User: The target is a cupin domain-containing protein from Actinomycetes.

Target sequence: MGDAGDAGAASGVAVVMRKNDRPVFRDPETGFERHMVSAAPGAGGAEMIVHYLAAQVSTGLLPAYPPGTEKQLVVLEGTLTVAIGGISETLNTGDSLFFQADADHGFANRTNAPCEYIMIISRRT

Starting binder: NEKEFKEYLEEYLKEPIDSDVLFILIEEAIKVMGKKKSKEYIERIKKKYPPEIKKQIDRIYKK

This is the structural model for those sequences.
Amino acid sequence: MGDAGDAGAASGVAVVMRKNDRPVFRDPETGFERHMVSAAPGAGGAEMIVHYLAAQVSTGLLPAYPPGTEKQLVVLEGTLTVAIGGISETLNTGDSLFFQADADHGFANRTNAPCEYIMIISRRT
Amino acid sequence: NEKEFKEYLEEYLKEPIDSDVLFILIEEAIKVMGKKKSKEYIERIKKKYPPEIKKQIDRIYKK
């Protein structure tokens, strides 16, 4: 099963997150959404989050906290602008990026098409 | 259920986490427990975070 004896505490049992069960944060003003894709959030040392960023929408700046946070992403649809500590990168569909989240950073879709990217958030070892 | 969710939430948020994850968990807490119950808990957790993140948490509860 998926609980303490054989799945929950010490087991290696596979855990499934169904798409319809994903925790979601949605900004009602812009339509920006974050979907938790991690099947066992908190368990694996990293989190996977899909971002849906409508045309011309920006996340604004996210602070560098907690210390030691690393982020990786790959663009699944559209084009993404990533700002990190005042430096900007533009990523097209299929491009990936890794960075140490030691500075304020943010994401923007500066195009007229939707943007979708998956982010992995982890801690520096 | 709400009891299992609370236990999960307490374990997950005992140490500070990235704000992208945090905001998702706060919205889920509101959905499962309601604004009043979740706010009581989140106010305690909020103290672990820098002012910029505290302000963003407060905005979630204003709407």
């Amino acid at each position: 099963m998926g609980d303490a004896g054989d799945a929950g505490a010490a087991s290696g049992v596979a855990v499934v997150m169904r798409k319809n069960d994903r925790p979601v944060f949605r900004d009602p003003e812009t339509g920006f959404e974050r979907h938790m894709v991690s099947a066992a959030p908190g368990a694996g040392g990293a989190e996977m989050i899909v971002h849906y960023l409508a045309a011309q929408v920006s996340t604004g700046l996210l602070p560098a906290y907690p210390p030691g946070t690393e982020k990786q992403l790959v663009v699944l649809e559209g084009t993404l602008t990533v700002a990190i500590g005042g430096i900007s990168e533009t990523l097209n569909t299929g491009d990936s990026l890794f960075f140490q989240a030691d500075a304020d950073h943010g994401f923007a879709n500066r195009t007229n098409a939707p943007c979708e990217y998956i982010m992995i958030i982890s801690r520096r070892t | 259920n709400e009891k299992e969710f609370k236990e999960y939430l307490e374990e997950y948020l005992k140490e500070p986490i990235d704000s992208d994850v945090l905001f998702i968990l706060i919205e889920e807490a509101i959905k499962v427990m309601g604004k009043k119950k979740s706010k009581e808990y989140i106010e305690r957790i909020k103290k672990k975070y820098p002012p910029e993140i505290k302000k963003q948490i407060d905005r979630i509860y204003k709407k």

Expert: All structures and binding effects here are inferred by computation, not observed.

User: The first design puts isoleucine in place of binder Tyr12, arginine in place of Glu28 and leucine in place of Ile53. Tyr12, in helix 1, touches target Pro41 and Gly42 and hydrogen-bonds to Glu47. Glu28, in helix 2, meets target Pro23; Ile53, in helix 4, meets Pro63 and Tyr65. What happens?

Expert: It ranks worse, so the starting binder stays. The binder docks differently: Ile12 meets target Phe25, Arg28 forms salt bridges with target Asp27 and Glu29, and Leu53 only grazes Arg123. The new charge pairs apparently cannot replace the original fit.

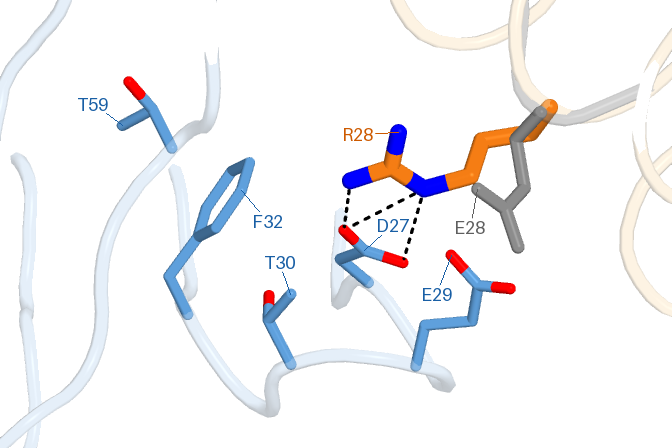
Arginine in place of Glu28 near target Asp27 and Glu29, with the old binder overlaid on the new pose (old side chain gray, new orange, target blue). Only one of the repeated predictions is pictured each time, with dashes for its possible hydrogen bonds; some don't hold up in repeat predictions, and the text doesn't count them.

User: What about phenylalanine in place of both Glu28 and Pro50, a loop residue resting against target Tyr65?

Expert: It scores far below the start, with no reliable placement. The rings may be too bulky, or the loop may need proline's rigidity.

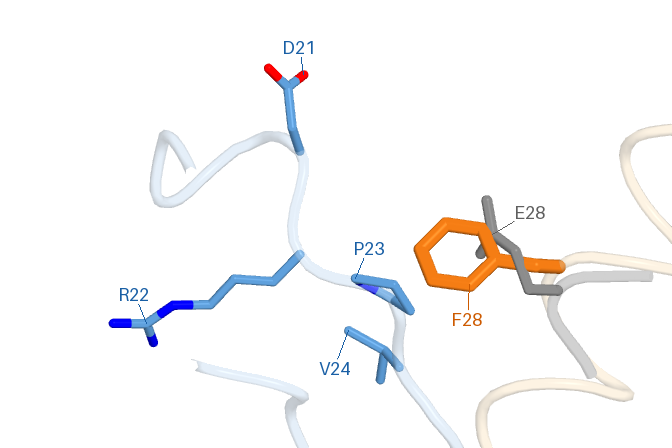
Phenylalanine in place of Glu28, overlaid on the earlier pose near target Pro23.

User: And glutamate in place of Lys3 with serine in place of Val32? These sit in helices 1 and 2, without steady target contact.

Expert: The prediction is essentially unchanged, and the start is kept. Neither new residue engages the target, which probably explains the indifference.

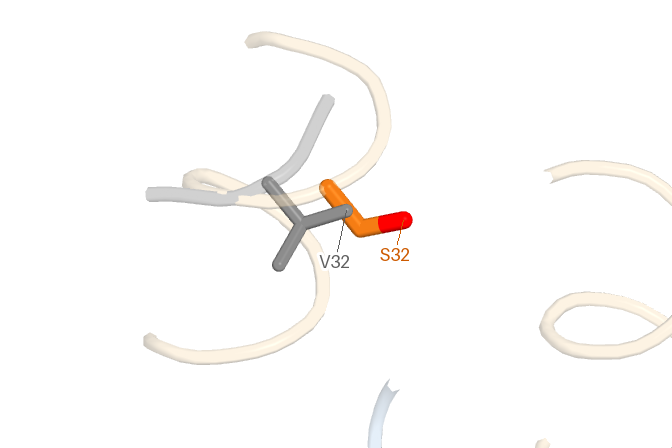
Serine in place of Val32, with no target residue close enough to draw.

User: Next is arginine in place of Tyr12, the partner of target Glu47, and glutamine in place of helix 3's Lys48, which has a backbone hydrogen bond to target Tyr65.

Expert: The modelled interaction gets stronger, making this the running best. Arg12 touches target Gly42 and forms a salt bridge with Glu47, while Gln48 keeps the backbone bond. Binder Phe23 also gains target Arg34, and Pro50 gains Pro63. Pairing opposite charges plausibly helps, though neither substitution is tested alone.

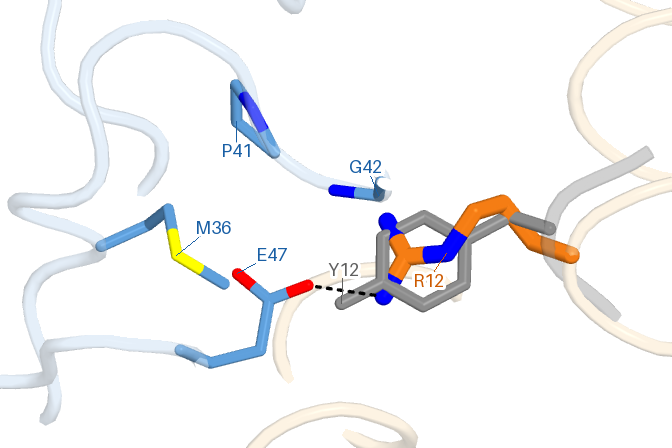
Arginine in place of Tyr12 beside target Gly42 and Glu47.

User: Now take tyrosine in place of Pro16, asparagine in place of Ile17 and proline in place of Asp20. The loop residues Pro16 and Ile17 touch target Tyr65 and brush Pro66, respectively. Asp20, in helix 2, bridges to target Arg34 and Lys71, hydrogen-bonds to His51 and touches Ile121.

Expert: This comes out far behind in the prediction, and the binder finds no dependable position. Proline cannot supply Asp20's salt bridges, a likely cost, although the loop changes may also matter.

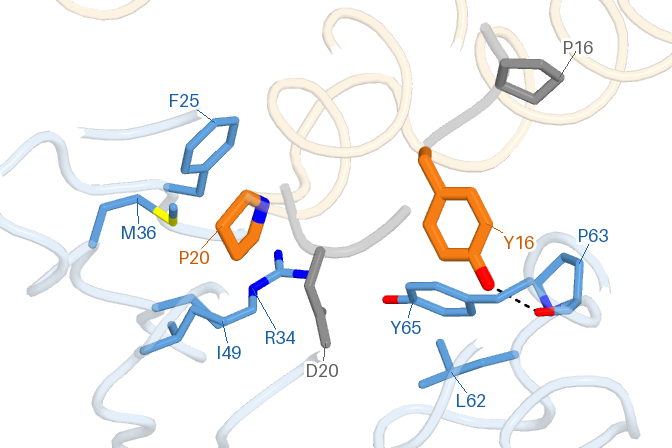
Proline in place of Asp20 and tyrosine in place of Pro16, near target Arg34 and Tyr65.

User: How about leucine in place of Phe5, aspartate in place of Glu27 and glutamine in place of Tyr49? Phe5, in helix 1, has no steady target contact. Glu27, in helix 2, touches target Phe25, and loop residue Tyr49 touches Tyr65.

Expert: Together they are predicted to improve binding and become the running best. Binder Asp27 keeps target Phe25 and hydrogen-bonds to Arg26's backbone, perhaps because its shorter side chain positions the carboxylate better. Leu5 makes no steady contact, and Gln49 just skims Tyr65. Binder Glu52 gains target Leu61, while Arg12 loses Gly42 and Phe23 loses Arg34.

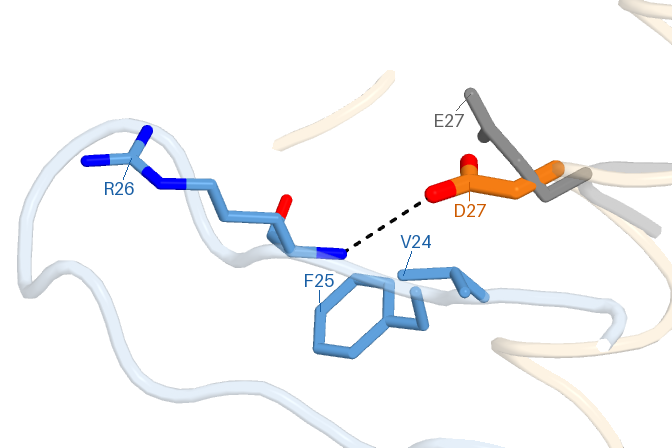
Aspartate in place of Glu27 beside target Phe25 and Arg26.

User: Consider glutamine in place of Asp18 and alanine in place of Leu22. Asp18, in the loop before helix 2, bridges to target Lys71 and touches Ile121. Leu22, within that helix, lacks a steady target partner.

Expert: It ranks better and takes over as the running best. Gln18 gives up the salt bridge but lies against target Pro66 and Ile121; Ala22 has no steady partner. Binder Val21 gains target Met36, and Asp20 loses its His51 bond. A longer, neutral side chain may suit this partly nonpolar spot, though Ala22 could contribute indirectly.

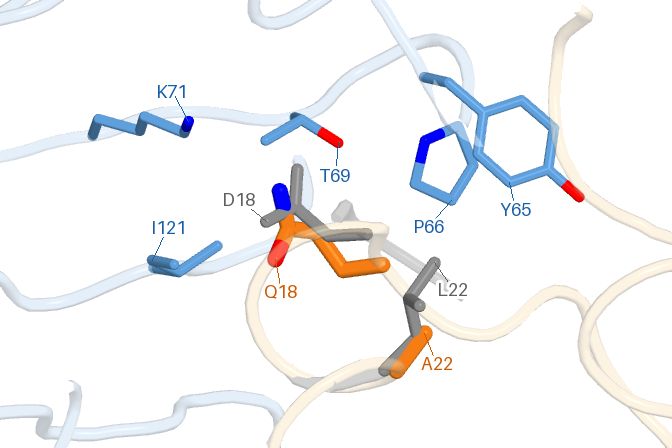
Glutamine in place of Asp18 and alanine in place of Leu22, with target Pro66, Lys71 and Ile121.

User: What follows from alanine in place of Arg12, aspartate in place of Gln18 and tyrosine in place of Gln48? The old residues engage target Glu47, Pro66 with Ile121, and Tyr65, respectively.

Expert: The modelled interaction gets much weaker. Ala12 has no steady contact, Asp18 regains the Lys71 bridge but misses Pro66, and Tyr48 keeps the backbone bond. Losing the Glu47 salt bridge is a plausible cause, alongside undoing Gln18.

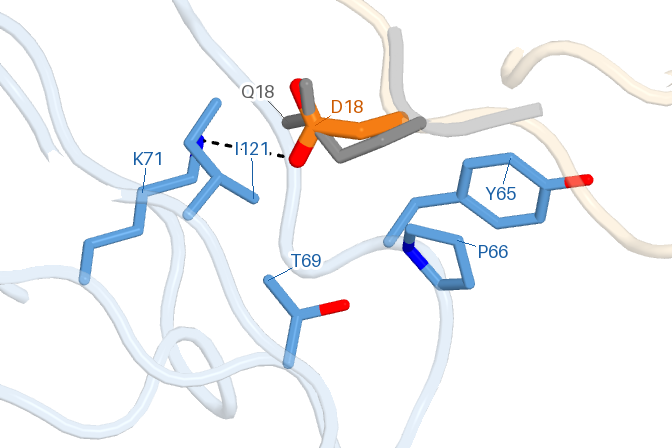
Aspartate in place of Gln18 near target Pro66, Lys71 and Ile121.

User: Suppose we have phenylalanine in place of Tyr8, histidine in place of Val21 and glutamine in place of Ile24. Tyr8, in helix 1, touches target Gly5. In helix 2, Val21 meets target Met36 and Glu47, and Ile24 nestles among Pro23, Arg34, Met36 and Ile49.

Expert: That scores far below the running best, without a trustworthy docking arrangement. Polar side chains probably suit the greasy surface around target Met36 and Ile49 poorly.

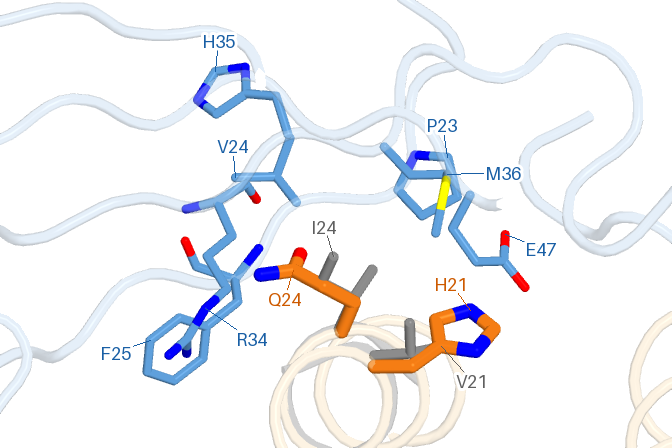
Glutamine in place of Ile24 and histidine in place of Val21, overlaid on the earlier pose near target Met36 and Glu47.

User: And valine in place of Pro16, against target Tyr65 and Pro66, with isoleucine in place of Arg59? That helix 4 arginine forms salt bridges with target Asp27 and Glu29.

Expert: The pair is predicted to impair binding severely, leaving the placement uncertain. Isoleucine cannot complement the acidic patch, and valine may loosen the loop.

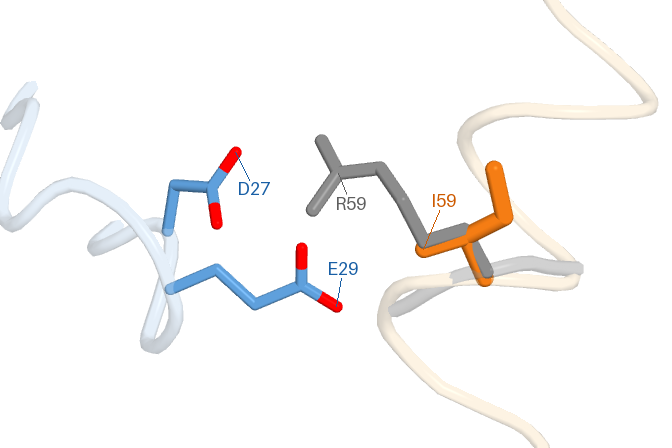
Isoleucine in place of Arg59, overlaid on the earlier pose near target Asp27 and Glu29.

User: Within helix 2, what about aspartate in place of Ser19, which grazes target Tyr65, and leucine in place of Phe23, which rests on target Phe25?

Expert: It ranks far worse. Asp19 touches Tyr65 and forms a backbone-to-backbone hydrogen bond with it, and Leu23 still meets Phe25. Helix 4 rearranges its contacts, however: Glu52 moves from target Leu61 to Pro63, Ile53 moves from Pro63 to Leu62, and Gln56 loses its bond to Leu61's backbone. Leucine may support this arrangement less well than an aromatic ring.

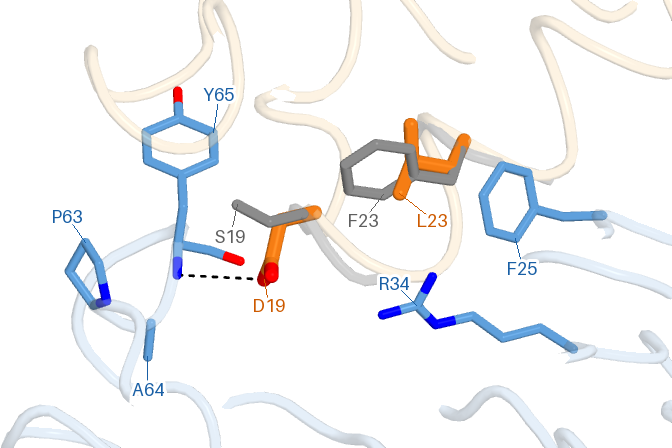
Leucine in place of Phe23 and aspartate in place of Ser19, near target Phe25 and Tyr65.

User: Next comes phenylalanine in place of both Glu4 and Arg59. Glu4, in helix 1, sits near the like-charged target Asp3; Arg59 pairs with the acidic patch.

Expert: This falls far behind in the prediction, and the binder shifts. Phe4 brushes target Met1, and Phe59 has no steady partner. Binder Asp27 loses its bond to target Arg26, while Glu52 and Gln56 lose Leu61. Losing the salt bridges probably outweighs any relief from repulsion.

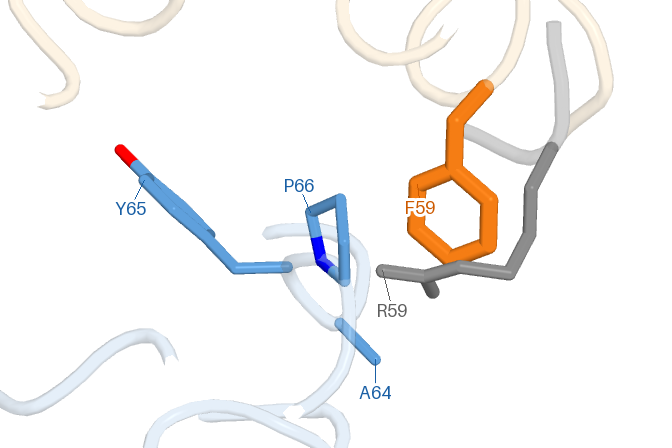
Phenylalanine in place of Arg59 near target Tyr65 and Pro66, with the old binder overlaid on the new pose.

User: How does leucine fare in place of both Phe23, on target Phe25, and Ile24, beside target Met36 and Ile49?

Expert: Predicted binding is much weaker. Leu23 keeps Phe25, and Leu24 adds target Val24 and Phe25 to isoleucine's contacts. Yet binder Gln56 loses its Leu61 bond and Ile60 loses target Asp27. Both Leu23 designs lose that bond, suggesting that shape matters here beyond simple hydrophobicity.

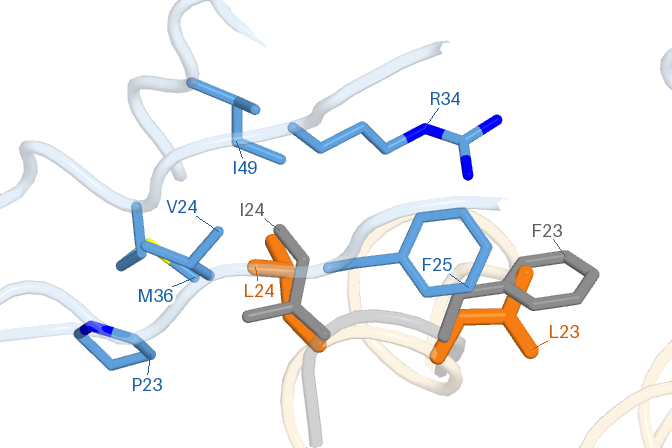
Leucine in place of Ile24 and Phe23, near target Phe25, Met36 and Ile49.

User: What of methionine in place of Ile24, on that same nonpolar surface, and histidine in place of Arg59, facing target Asp27 and Glu29?

Expert: It scores far lower, and no convincing complex emerges. Methionine is more flexible than isoleucine, while histidine is shorter than arginine and mostly uncharged; either could be responsible.

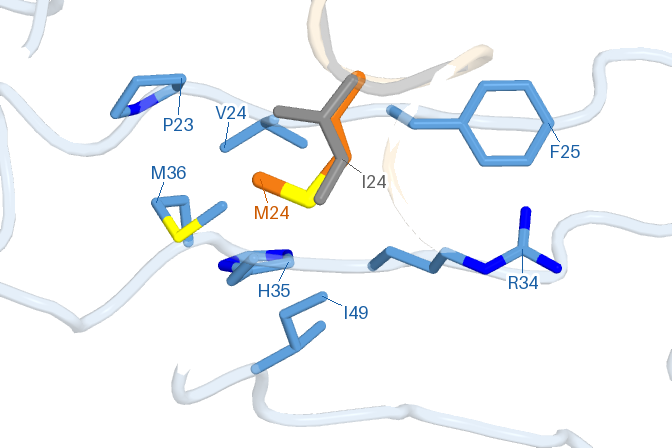
Methionine in place of Ile24, overlaid on the earlier pose near target Pro23, Met36 and Ile49.

User: Take histidine in place of Glu4, near target Asp3, and glutamate in place of Gln18, against target Pro66 and Ile121.

Expert: The design ranks worse. His4 grazes target Asp6, and Glu18 keeps glutamine's contacts while bridging to Lys71. Elsewhere, binder Glu52 leaves target Leu61 and nears the like-charged Asp104, and Arg59 loses its bridge to Asp27 and its close fit against Glu29. Those distant losses may explain the decline, but the local contacts do not show why they occur.

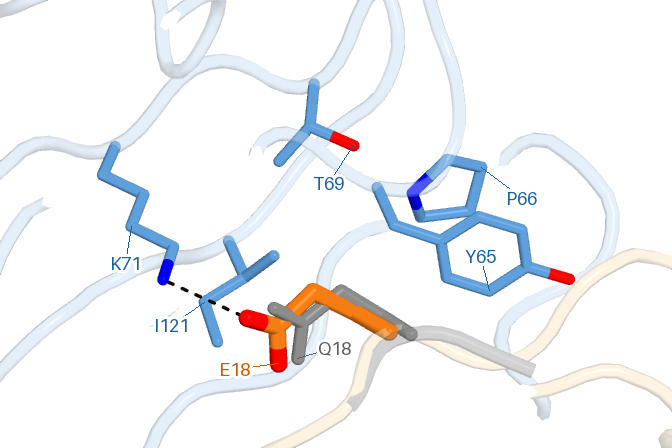
Glutamate in place of Gln18 beside target Pro66, Lys71 and Ile121.

User: What about serine in place of Asn1, asparagine in place of Gln18 and threonine in place of Asp20? Terminal Asn1 skims target Asp3, Gln18 meets Pro66 and Ile121, and Asp20 bridges to Arg34 and Lys71.

Expert: They are predicted to impair binding greatly, with no secure docking position. Threonine removes the charge facing those basic residues, and asparagine may be too short to reach Pro66.

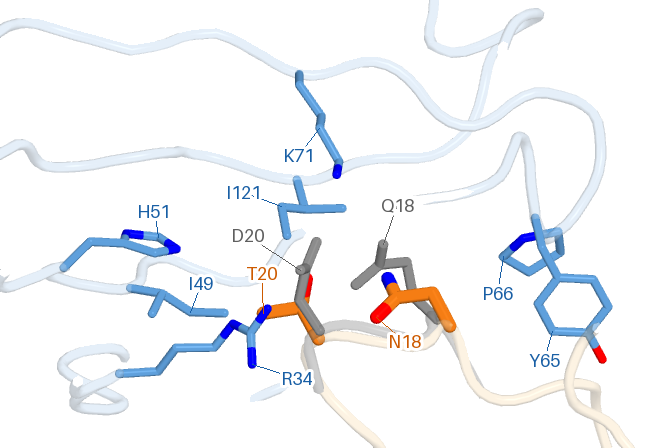
Threonine in place of Asp20 and asparagine in place of Gln18, overlaid on the earlier pose near target Arg34, Pro66 and Lys71.

User: And glutamate in place of both binder Asp27, which engages target Phe25 and Arg26's backbone, and Ile53, which touches target Pro63?

Expert: The modelled interaction weakens sharply, and the placement is unreliable. Earlier designs dock with Glu27, so a charge against the nonpolar Pro63 is the likelier problem.

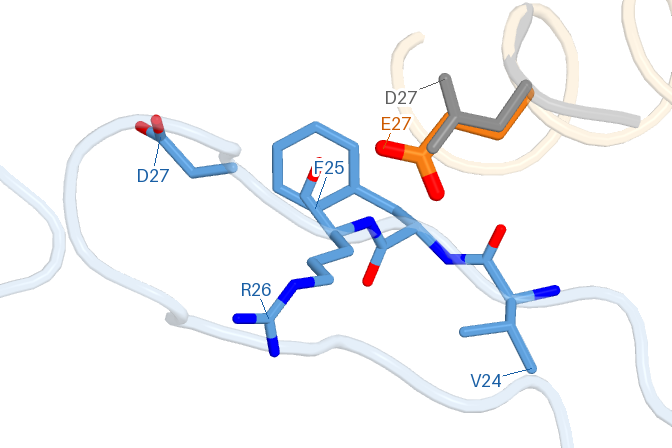
Glutamate in place of Asp27, overlaid on the earlier pose near target Phe25 and Arg26.

User: Now consider phenylalanine in place of Tyr8, leucine in place of Val21 and methionine in place of Gln49. Tyr8 touches target Gly5, Val21 meets Met36 and Glu47, and Gln49 brushes Tyr65.

Expert: It comes out far behind, without a credible predicted arrangement. Leucine, like histidine, may crowd valine's space, but both designs also carry Phe8, so the cause remains unresolved.

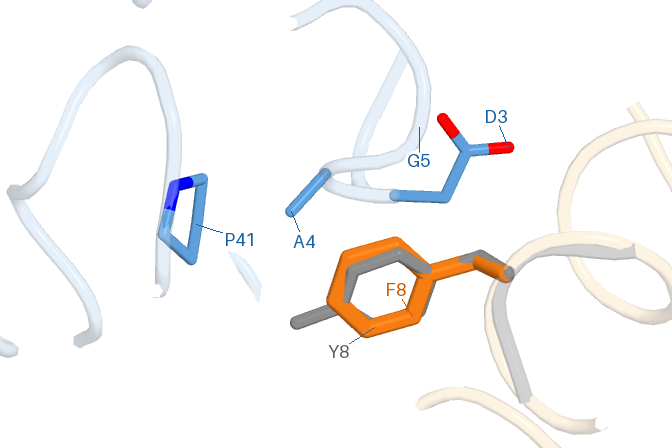
Phenylalanine in place of Tyr8, overlaid on the earlier pose near target Gly5 and Pro41.

User: Which design is best overall?

Expert: The seventh, which carries Leu5, Arg12, Gln18, Ala22, Asp27, Gln48 and Gln49. It ranks far better than the start, and its interface is confidently predicted.

Final binder: NEKELKEYLEERLKEPIQSDVAFILIDEAIKVMGKKKSKEYIERIKKQQPPEIKKQIDRIYKK

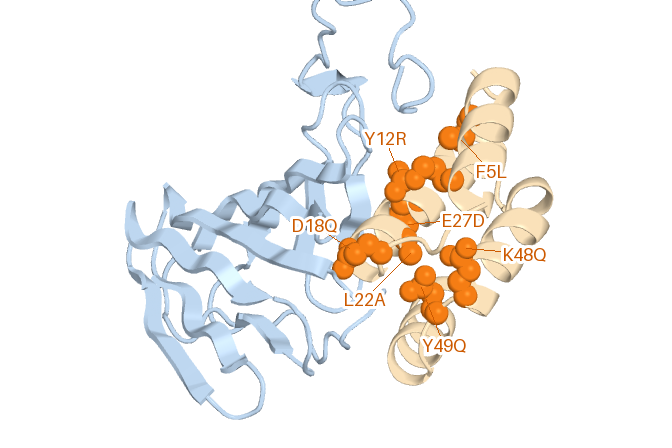
The final complex, with the target pale blue, the binder pale orange and side chains differing from the start as orange spheres.

User: What does this target want from a binder?

Expert: The predictions favor a closely fitted nonpolar center on binder helix 2: small Val21 against target Met36, aromatic Phe23 against Phe25, and branched Ile24 against Met36 and Ile49. Around it they favor complementary charges, with binder Arg12 facing target Glu47, Asp20 facing Arg34 and Lys71, and Arg59 facing Asp27 and Glu29.

They also favor neutral Gln18 beside target Pro66, short binder Asp27 bonding to target Arg26's backbone, and binder Pro16, Pro50, Ile53 and Gln56 along the target loop from Leu61 to Pro66.

They disfavor removing those charge pairs, enlarging or reshaping the central side chains, and putting polar groups against nonpolar patches. An added salt bridge need not improve predicted binding. Because every design combines substitutions, each single-position preference remains an inference.